Minibinder variants against heat shock protein 15

The target was heat shock protein 15 from Gammaproteobacteria.

Target sequence: MSGVRLDKWLWAARFFKTRALAKKAIEGGKVHYDGARAKTSKAVEVGARIRVPQGWDTWEVEVVALSDQRRGAPEARALYRETPESEARRAREAEQRRQANQAMQHPLKRPDKKQRREIKRFMRGE

Starting binder sequence: HHIPSLEALPTFIEVYKKFLEMIETSGDDDKVVEEFAKMSIEAAKEKGVSEEDMQALYEAVENNSTVPVHFVSPETGEEAILMMDNADFDELAQ

The two are predicted to dock like this:
Amino acid sequence: MSGVRLDKWLWAARFFKTRALAKKAIEGGKVHYDGARAKTSKAVEVGARIRVPQGWDTWEVEVVALSDQRRGAPEARALYRETPESEARRAREAEQRRQANQAMQHPLKRPDKKQRREIKRFMRGE
Amino acid sequence: HHIPSLEALPTFIEVYKKFLEMIETSGDDDKVVEEFAKMSIEAAKEKGVSEEDMQALYEAVENNSTVPVHFVSPETGEEAILMMDNADFDELAQ
Repeated sequence: MSGVRLDKWLWAARFFKTRALAKKAIEGGKVHYDGARAKTSKAVEVGARIRVPQGWDTWEVEVVALSDQRRGAPEARALYRETPESEARRAREAEQRRQANQAMQHPLKRPDKKQRREIKRFMRGE
Repeated sequence: HHIPSLEALPTFIEVYKKFLEMIETSGDDDKVVEEFAKMSIEAAKEKGVSEEDMQALYEAVENNSTVPVHFVSPETGEEAILMMDNADFDELAQ
């Protein structure tokens, strides 16, 4: 497998819901390839390091395999491995958030189970 | 940066549902992405919801990132800033 474009690889790895969203993120400077702002036409190589937004964080991942097909989450997760530097940075940032949250009146958190139920009720007008 | 209110979420999720449907049925992903942003702003105008709130929400989808949402519990009145992402929107769209 060769010649997989970065936008297609990001979509196959499930970082973005469509190739067009992946392309938009690349063009907007949200994605870096081997330490530099990525180009939309970049062909992905195994061993490359890609920096990409993922939820709370920006992840840096090493490409483990190429794919031009979007499959399920386990298959997508097998295409890459987070770098040790990325794991360390995310751990430091998570600790900083935890410490900042202890000082805040309204800590920044994902919705818990009760809040998700309340949001769903609000969505239904109940 | 701007923190959208939970009150924008029902309108946003209606647009998000349509966006997901268009992804499944359209062969023109670039157009679907353009329409997503456009539909979000048009829906905000129609429903009287903050356009800035809607923009923050759809940009989180576009960037695969979290967005803070100002939540006030309907049951207790307690306030929180909830960090939501695509997984949360997917759940609400079901």

All structures here were computed, and the effect of each replacement was inferred from those predictions rather than measured.

The first variant put serine in place of Asn63 and leucine in place of Glu91. Asn63, in the binder's third helix, had grazed target Phe16, Lys30 and Pro53, while Glu91, in the fourth, had formed a salt bridge with target Lys120. The predicted effect was neutral, and the starting design remained the running best. Ser63 stayed peripheral, and Leu91 held Lys120 only by a backbone hydrogen bond. New packing of binder Asp88 on target Pro111 and binder Leu92 on target Met123 may have offset the missing bridge.

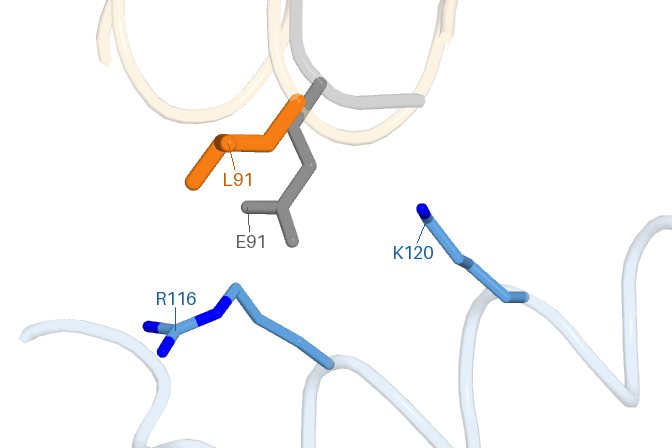
Leucine in place of Glu91 beside target Arg116 and Lys120, with the old side chain gray, the new one orange and target residues blue. The close-ups each come from a single predicted structure, whose polar contacts are dashed; only those that persist from model to model count as bonds in the text.

Next came threonine in place of Glu62, a third-helix residue that had rested against target Leu21. It was expected neither to help nor to hurt, and was not kept. Thr62 still met Leu21 and also reached target Lys24, suggesting that this contact needed neither glutamate's length nor its charge.

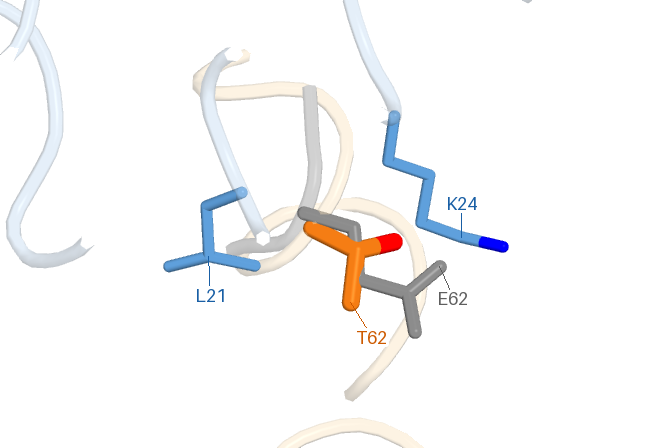
Threonine in place of Glu62, with target Leu21 and Lys24.

Valine was tried in place of Glu75, a binder loop residue that had paired with target Arg121 while lying against the like-charged target Glu118. No gain or loss was predicted, so the glutamate stayed. Val75 hardly reached either residue. An attraction and a repulsion had been removed together, and they may have roughly cancelled.

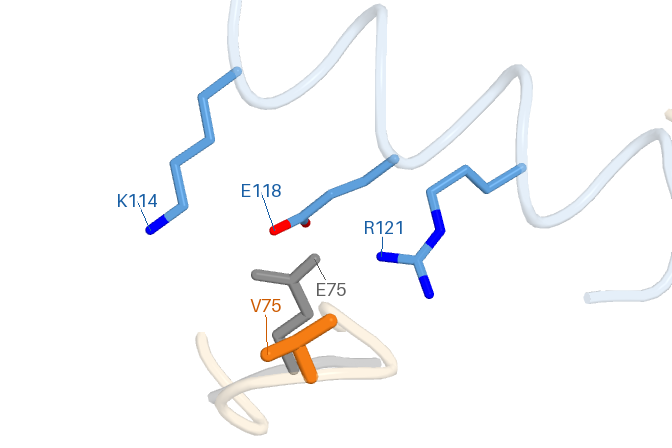
Valine in place of Glu75, with target Lys114, Glu118 and Arg121.

Alanine in place of Ile23 shortened a first-helix side chain that had leaned on target Thr18. Predicted binding held steady, and the running best stood. Ala23 only brushed Thr18, while binder Phe19 picked up a contact with target Leu21. The isoleucine's packing was apparently minor or easily made up.

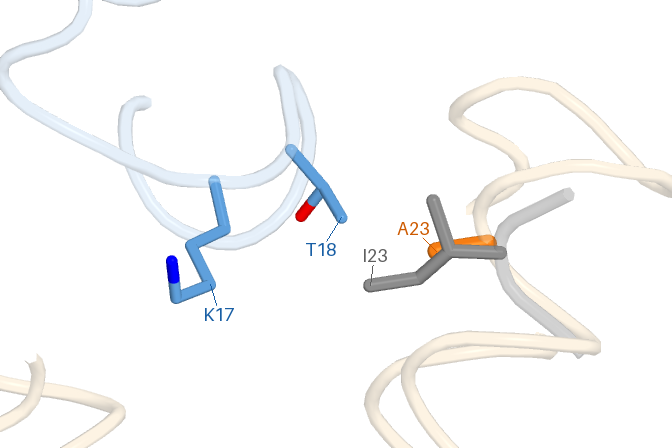
Alanine in place of Ile23, with target Lys17 and Thr18.

Another variant had aspartate in place of Glu75, the loop residue between target Glu118 and Arg121. This was predicted to make little difference and was set aside. Asp75 no longer packed against Glu118 but kept both the unfavorable charge pairing and the salt bridge to Arg121, probably leaving the balance much as before.

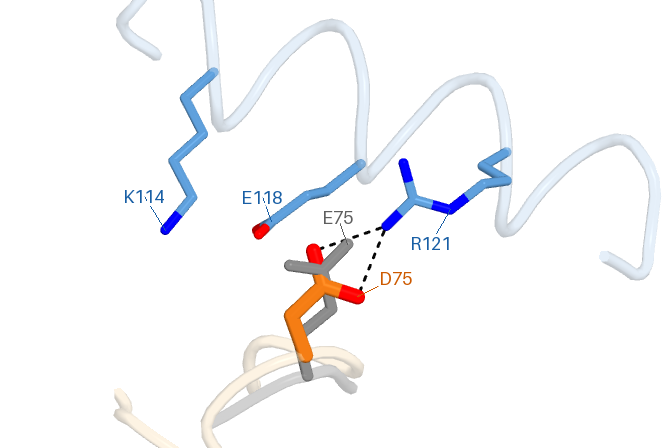
Aspartate in place of Glu75, with target Lys114, Glu118 and Arg121.

Phenylalanine in place of Leu6 was combined with threonine in place of Ser65. Leu6, in the first helix, had sat against target Ile119 and Phe122, and the loop residue Ser65 had skimmed target Gly55. The result was a predicted gain, and this variant became the running best. Phe6 packed on Phe122 without Ile119, and Thr65 lightly touched target Pro53 and Gly55. Binder Asp88 and Leu92 gained packing on target Pro111 and Met123, and binder Asp29 bonded to the backbone of target Arg19, though binder Asp30 lost its salt bridge to target Lys23. Contact between aromatic rings was a plausible cause, but this variant alone could not separate the replacements.

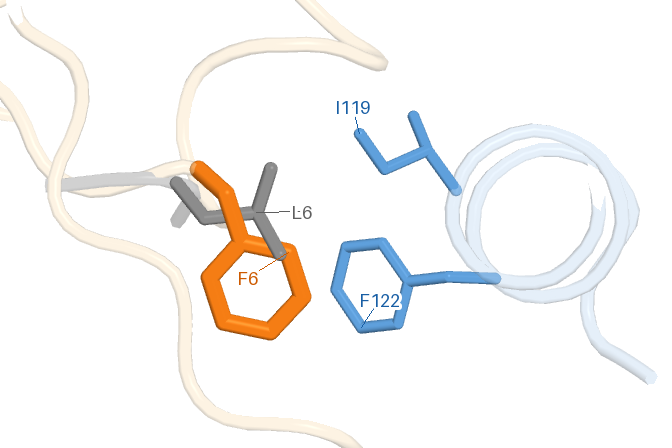
Phenylalanine in place of Leu6, with target Ile119 and Phe122.

With Thr65 retained, leucine went back in place of Phe6, whose ring had lain against target Phe122. The reversal was expected to hurt, so Phe6 stayed. Leu6 touched both Ile119 and Phe122 again, but the Asp88 and Leu92 contacts with target Pro111 and Met123 disappeared. This isolated position 6 as a contributor and suggested that an aromatic ring suited the target's C-terminal helix better than a branched aliphatic chain.

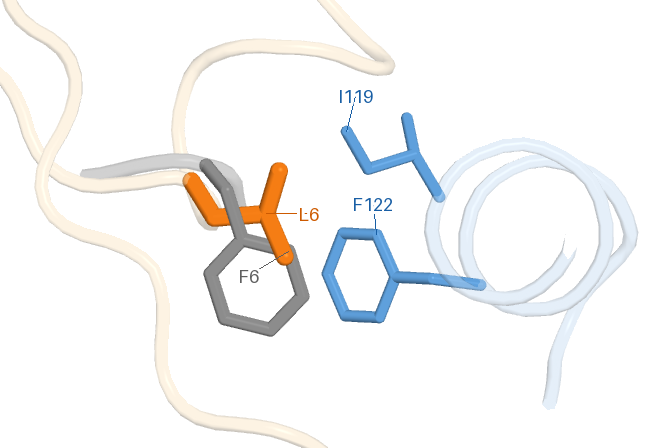
Leucine in place of Phe6, with target Ile119 and Phe122.

Leucine in place of Phe6, the partner of target Phe122, was then paired with lysine in place of Met83. In the binder's second strand, Met83 had packed against target Trp56, Leu108 and Lys109 and shared a backbone hydrogen bond with Lys109. A predicted loss followed, and neither replacement was kept. Lys83 preserved that bond and the Trp56 and Leu108 contacts but stopped packing on Lys109. Since Leu6 alone had already given a predicted loss, the lysine could not be clearly blamed.

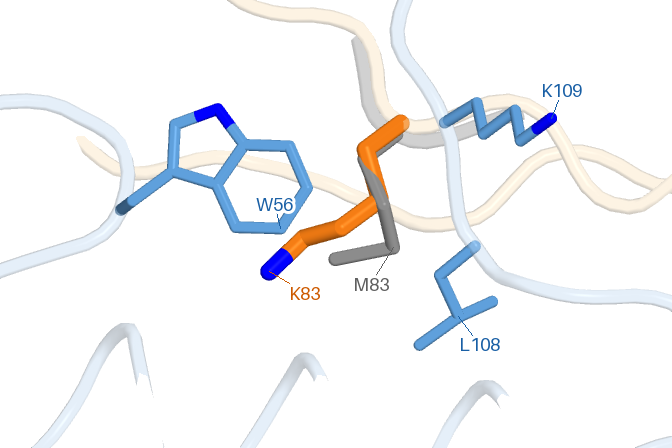
Lysine in place of Met83, with target Trp56, Leu108 and Lys109.

The next variant carried leucine in place of Val61 and proline in place of Thr66. Val61, in the third helix, had only grazed target Leu21. The loop residue Thr66 had packed on target Gly55 and Trp56 and made a backbone hydrogen bond with Gly55. The pair was expected to hurt badly and was dropped. Leu61 remained marginal, while Pro66 kept the packing but lost the bond, and binder Asp29 let go of target Thr18 and Arg19. Proline lacks a backbone NH and restricts loop shape, making it the likelier cause, although neither replacement was tested alone.

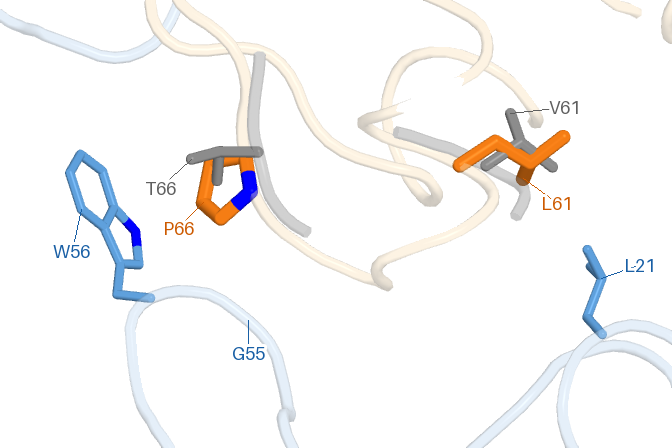
Proline in place of Thr66 and leucine in place of Val61, with target Leu21, Gly55 and Trp56.

Leucine was put in place of Pro68, a first-strand residue that had made no consistent contact with the target. The predicted loss was large, and the proline was retained. No reliable bound arrangement emerged, so contacts could not explain the result. Pro68 may have been shaping the strand and the loop leading into it.

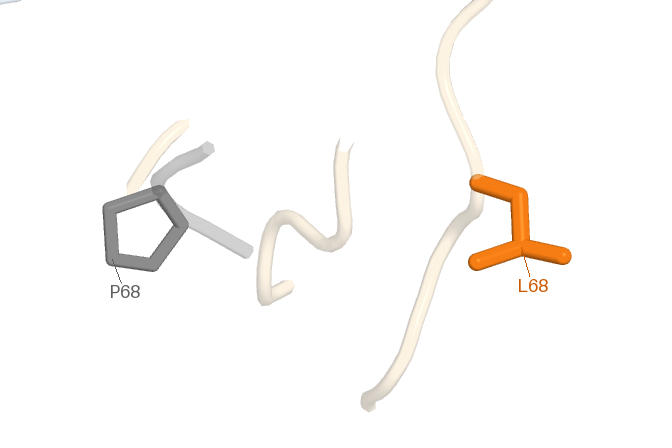
Leucine in place of Pro68, overlaid on the earlier design's pose, with no target residue near enough to draw.

Tyrosine in place of Ile23 enlarged the first-helix side chain next to target Thr18. It brought a large predicted loss and was discarded. Tyr23 still packed on Thr18 and added a hydrogen bond to the backbone of target Arg19, but binder Asp29 lost its contacts with both, and binder Glu62 left target Leu21. With alanine tolerated earlier, the trouble was probably bulk, the ring crowding out a neighbor's interactions.

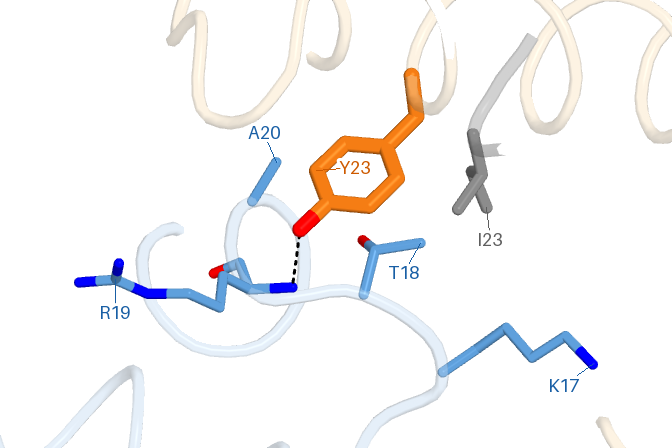
Tyrosine in place of Ile23, with target Lys17, Thr18, Arg19 and Ala20.

Valine in place of Ile13 came with tryptophan in place of Asp29. Ile13, in the first helix, had touched target Met123, and Asp29, in the second, had packed on target Thr18 and bonded to the Arg19 backbone. Together they were expected to hurt greatly, and the running best was unchanged. The binder could not be placed with confidence. Tryptophan may have been too large for the spot where aspartate met the start of a target helix, but a cost from Val13 could not be excluded.

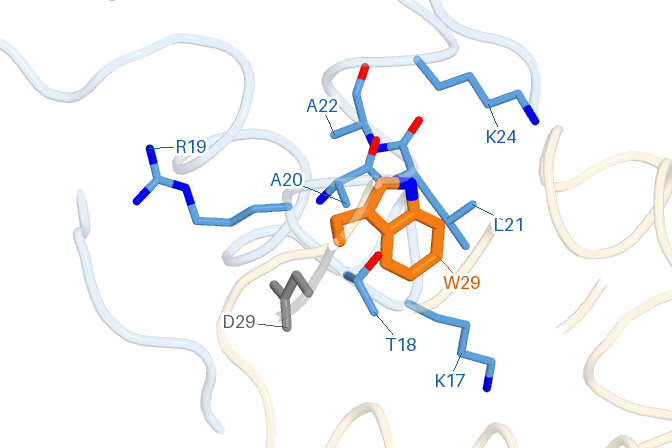
Tryptophan in place of Asp29, overlaid on the earlier design's pose, with target Lys17, Thr18, Arg19, Ala20, Leu21, Ala22 and Lys24.

Serine was tried in place of Ala87, a fourth-helix residue just within reach of target Arg110. The prediction was essentially unchanged, so alanine stayed. Ser87 hydrogen-bonded to Arg110 and the bridge from binder Asp30 to target Lys23 returned, while binder Asp88 came away from target Pro111. An extra bond to an arginine already served by acidic partners may have added little.

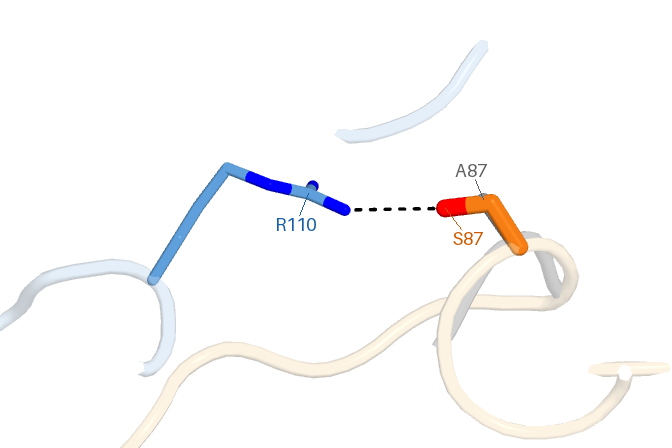
Serine in place of Ala87, with target Arg110.

Tryptophan in place of Phe6 set a larger ring at the contact with target Phe122. Neither a gain nor a loss was predicted, and Phe6 remained. Trp6 packed on both Ile119 and Phe122, as leucine had, yet matched phenylalanine. This supported the idea that aromatic character mattered more here than reaching Ile119.

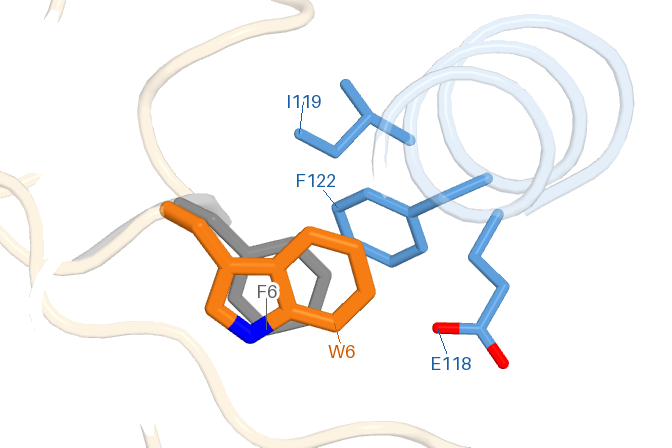
Tryptophan in place of Phe6, with target Glu118, Ile119 and Phe122.

Tryptophan in place of Asn64 was combined with aspartate in place of Glu75, the neighbor of target Glu118 and Arg121. From its binder loop, Asn64 had hydrogen-bonded to target Gln54 and to the backbones of Phe15, Pro53 and Gly55, and had packed on Phe16. This variant was expected to hurt severely and was not kept. Trp64 packed on Phe15, Phe16 and Pro53 but retained only the bond to Pro53, and binder Thr66 lost its backbone bond to Gly55. Asp75 kept the old contacts and had been neutral in the starting design, so the broken hydrogen-bond network was the probable cause.

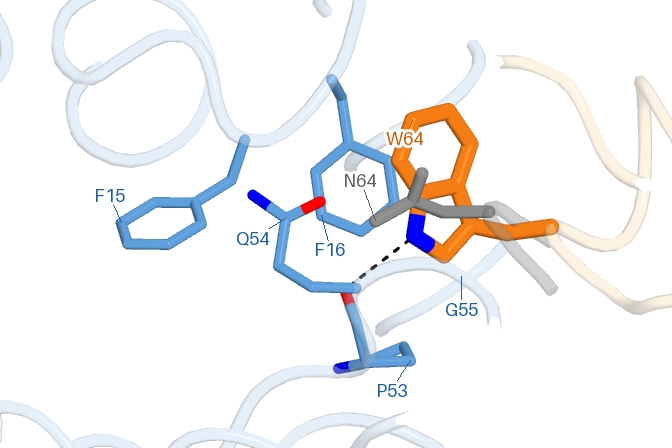
Tryptophan in place of Asn64, with target Phe15, Phe16, Pro53, Gln54 and Gly55.

Leucine in place of Met83 and alanine in place of Asn86 followed. Met83 had lain against target Trp56, Leu108 and Lys109, and Asn86, in the fourth helix, against target Lys17. The outcome was a predicted loss, and both were dropped. Leu83 reproduced the methionine's contacts, backbone bond included, whereas Ala86 scarcely reached Lys17 and binder Asp88 left target Pro111. A poorer fit of the branched leucine or the thinner packing could have been responsible, and the two were not separated.

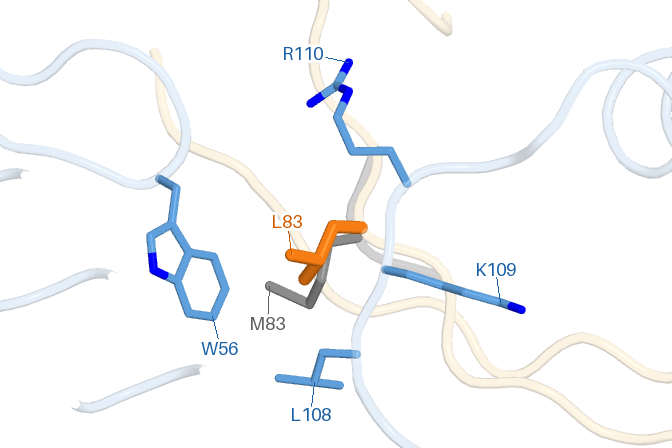
Leucine in place of Met83, with target Trp56, Leu108, Lys109 and Arg110.

Glycine in place of Thr66 removed the loop side chain that had packed on target Gly55 and Trp56. It was expected to help, and this variant became the running best. Gly66 kept the backbone bond to Gly55, binder Pro68 now packed on Trp56, and binder Tyr16 and Leu20 met target Lys17. Some packing was lost, including binder Leu82 on target Gln115 and binder Asn86 on Lys17. Glycine's flexibility may have let the loop settle with its backbone bond intact, which would also fit the predicted loss in the proline variant.

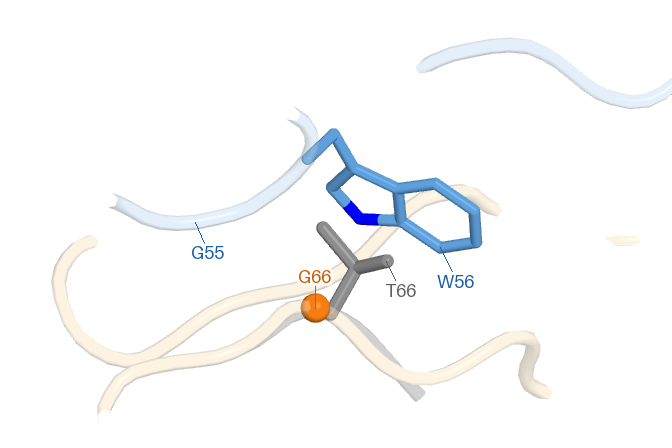
Glycine in place of Thr66, with target Gly55 and Trp56.

Isoleucine went in place of Ala80, a second-strand residue in faint contact with target Gln115. Its predicted effect was negligible, and it was not carried forward. Ile80 packed on target Pro107, Lys109 and Gln115, and binder Ile81 gained a backbone bond to Pro107, while binder Glu91 stopped packing on target Lys120. The richer contacts did not explain the flat outcome.

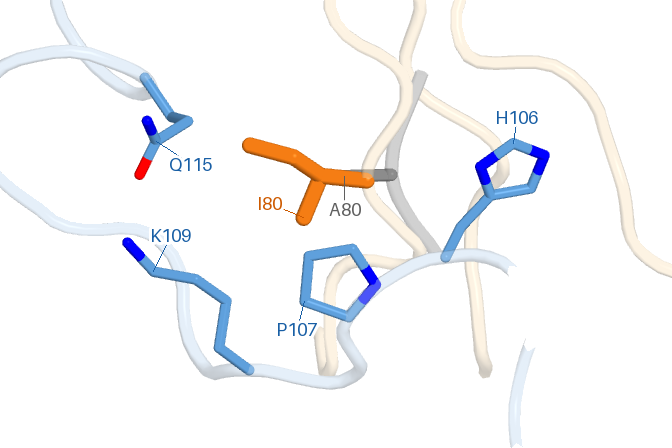
Isoleucine in place of Ala80, with target His106, Pro107, Lys109 and Gln115.

Lysine was put in place of Tyr16, the first-helix residue that had come to rest on target Lys17. A large loss was predicted, and the tyrosine stayed. The variant gave no dependable pose to inspect. A positive charge facing Lys17 may have been repelled, or removing the ring may have disturbed the binder's own packing.

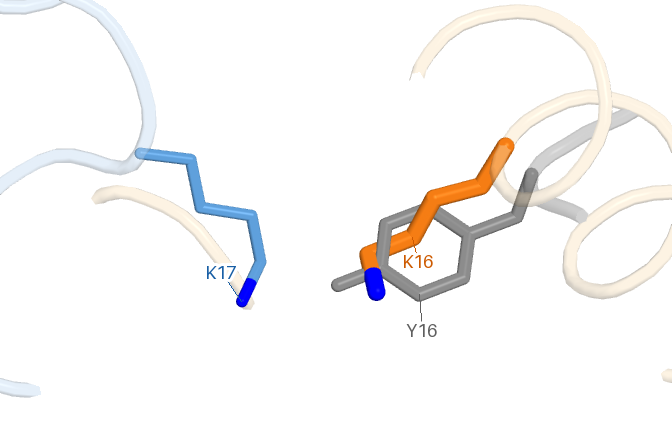
Lysine in place of Tyr16, overlaid on the earlier design's pose, with target Lys17.

The best design overall carried phenylalanine in place of Leu6, threonine in place of Ser65 and glycine in place of Thr66. It had a confidently modelled interface and a large predicted gain over the start.

Final binder sequence: HHIPSFEALPTFIEVYKKFLEMIETSGDDDKVVEEFAKMSIEAAKEKGVSEEDMQALYEAVENNTGVPVHFVSPETGEEAILMMDNADFDELAQ

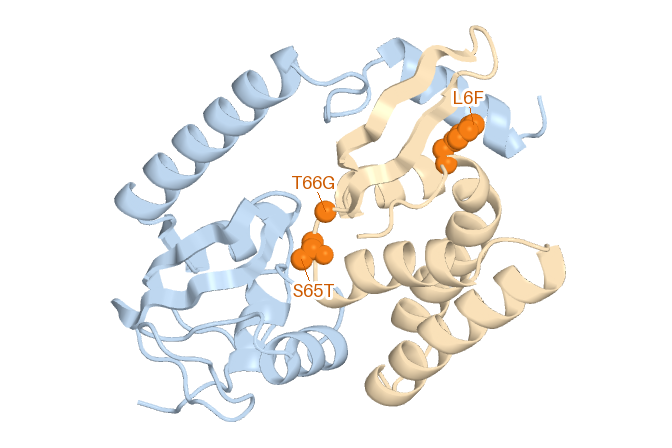
The whole final complex, with the target pale blue, the binder pale orange and the side chains that differ from the start as orange spheres.

The predictions favored an aromatic side chain at binder position 6 against target Phe122, with nonpolar Pro10, Ile13 and Leu92 covering target Met123. Along target Pro53 to Trp56, they favored a binder loop able to pair through hydrogen bonds, with Asn64, a flexible Gly66 and Pro68. Binder Ile81 and Met83 supplied hydrophobic packing and backbone bonds along target Leu108 and Lys109. Binder Tyr16 lay against target Lys17, and acidic Asp30, Asp85, Asp88, Asp90 and Glu91 met the surrounding target lysines and Arg110, though not every salt bridge appeared essential. Binder positions 62, 75, 80 and 87 tolerated the replacements tried.

The predictions disfavored leucine at binder positions 6 and 68, lysine at 16 and a bulky ring at 23. Less certainly, since they came in pairs of replacements, they also disfavored tryptophan at 29 or 64 and proline at 66. Extra contacts alone were a poor guide to predicted gain, particularly when they displaced existing hydrogen bonds to the target's backbone.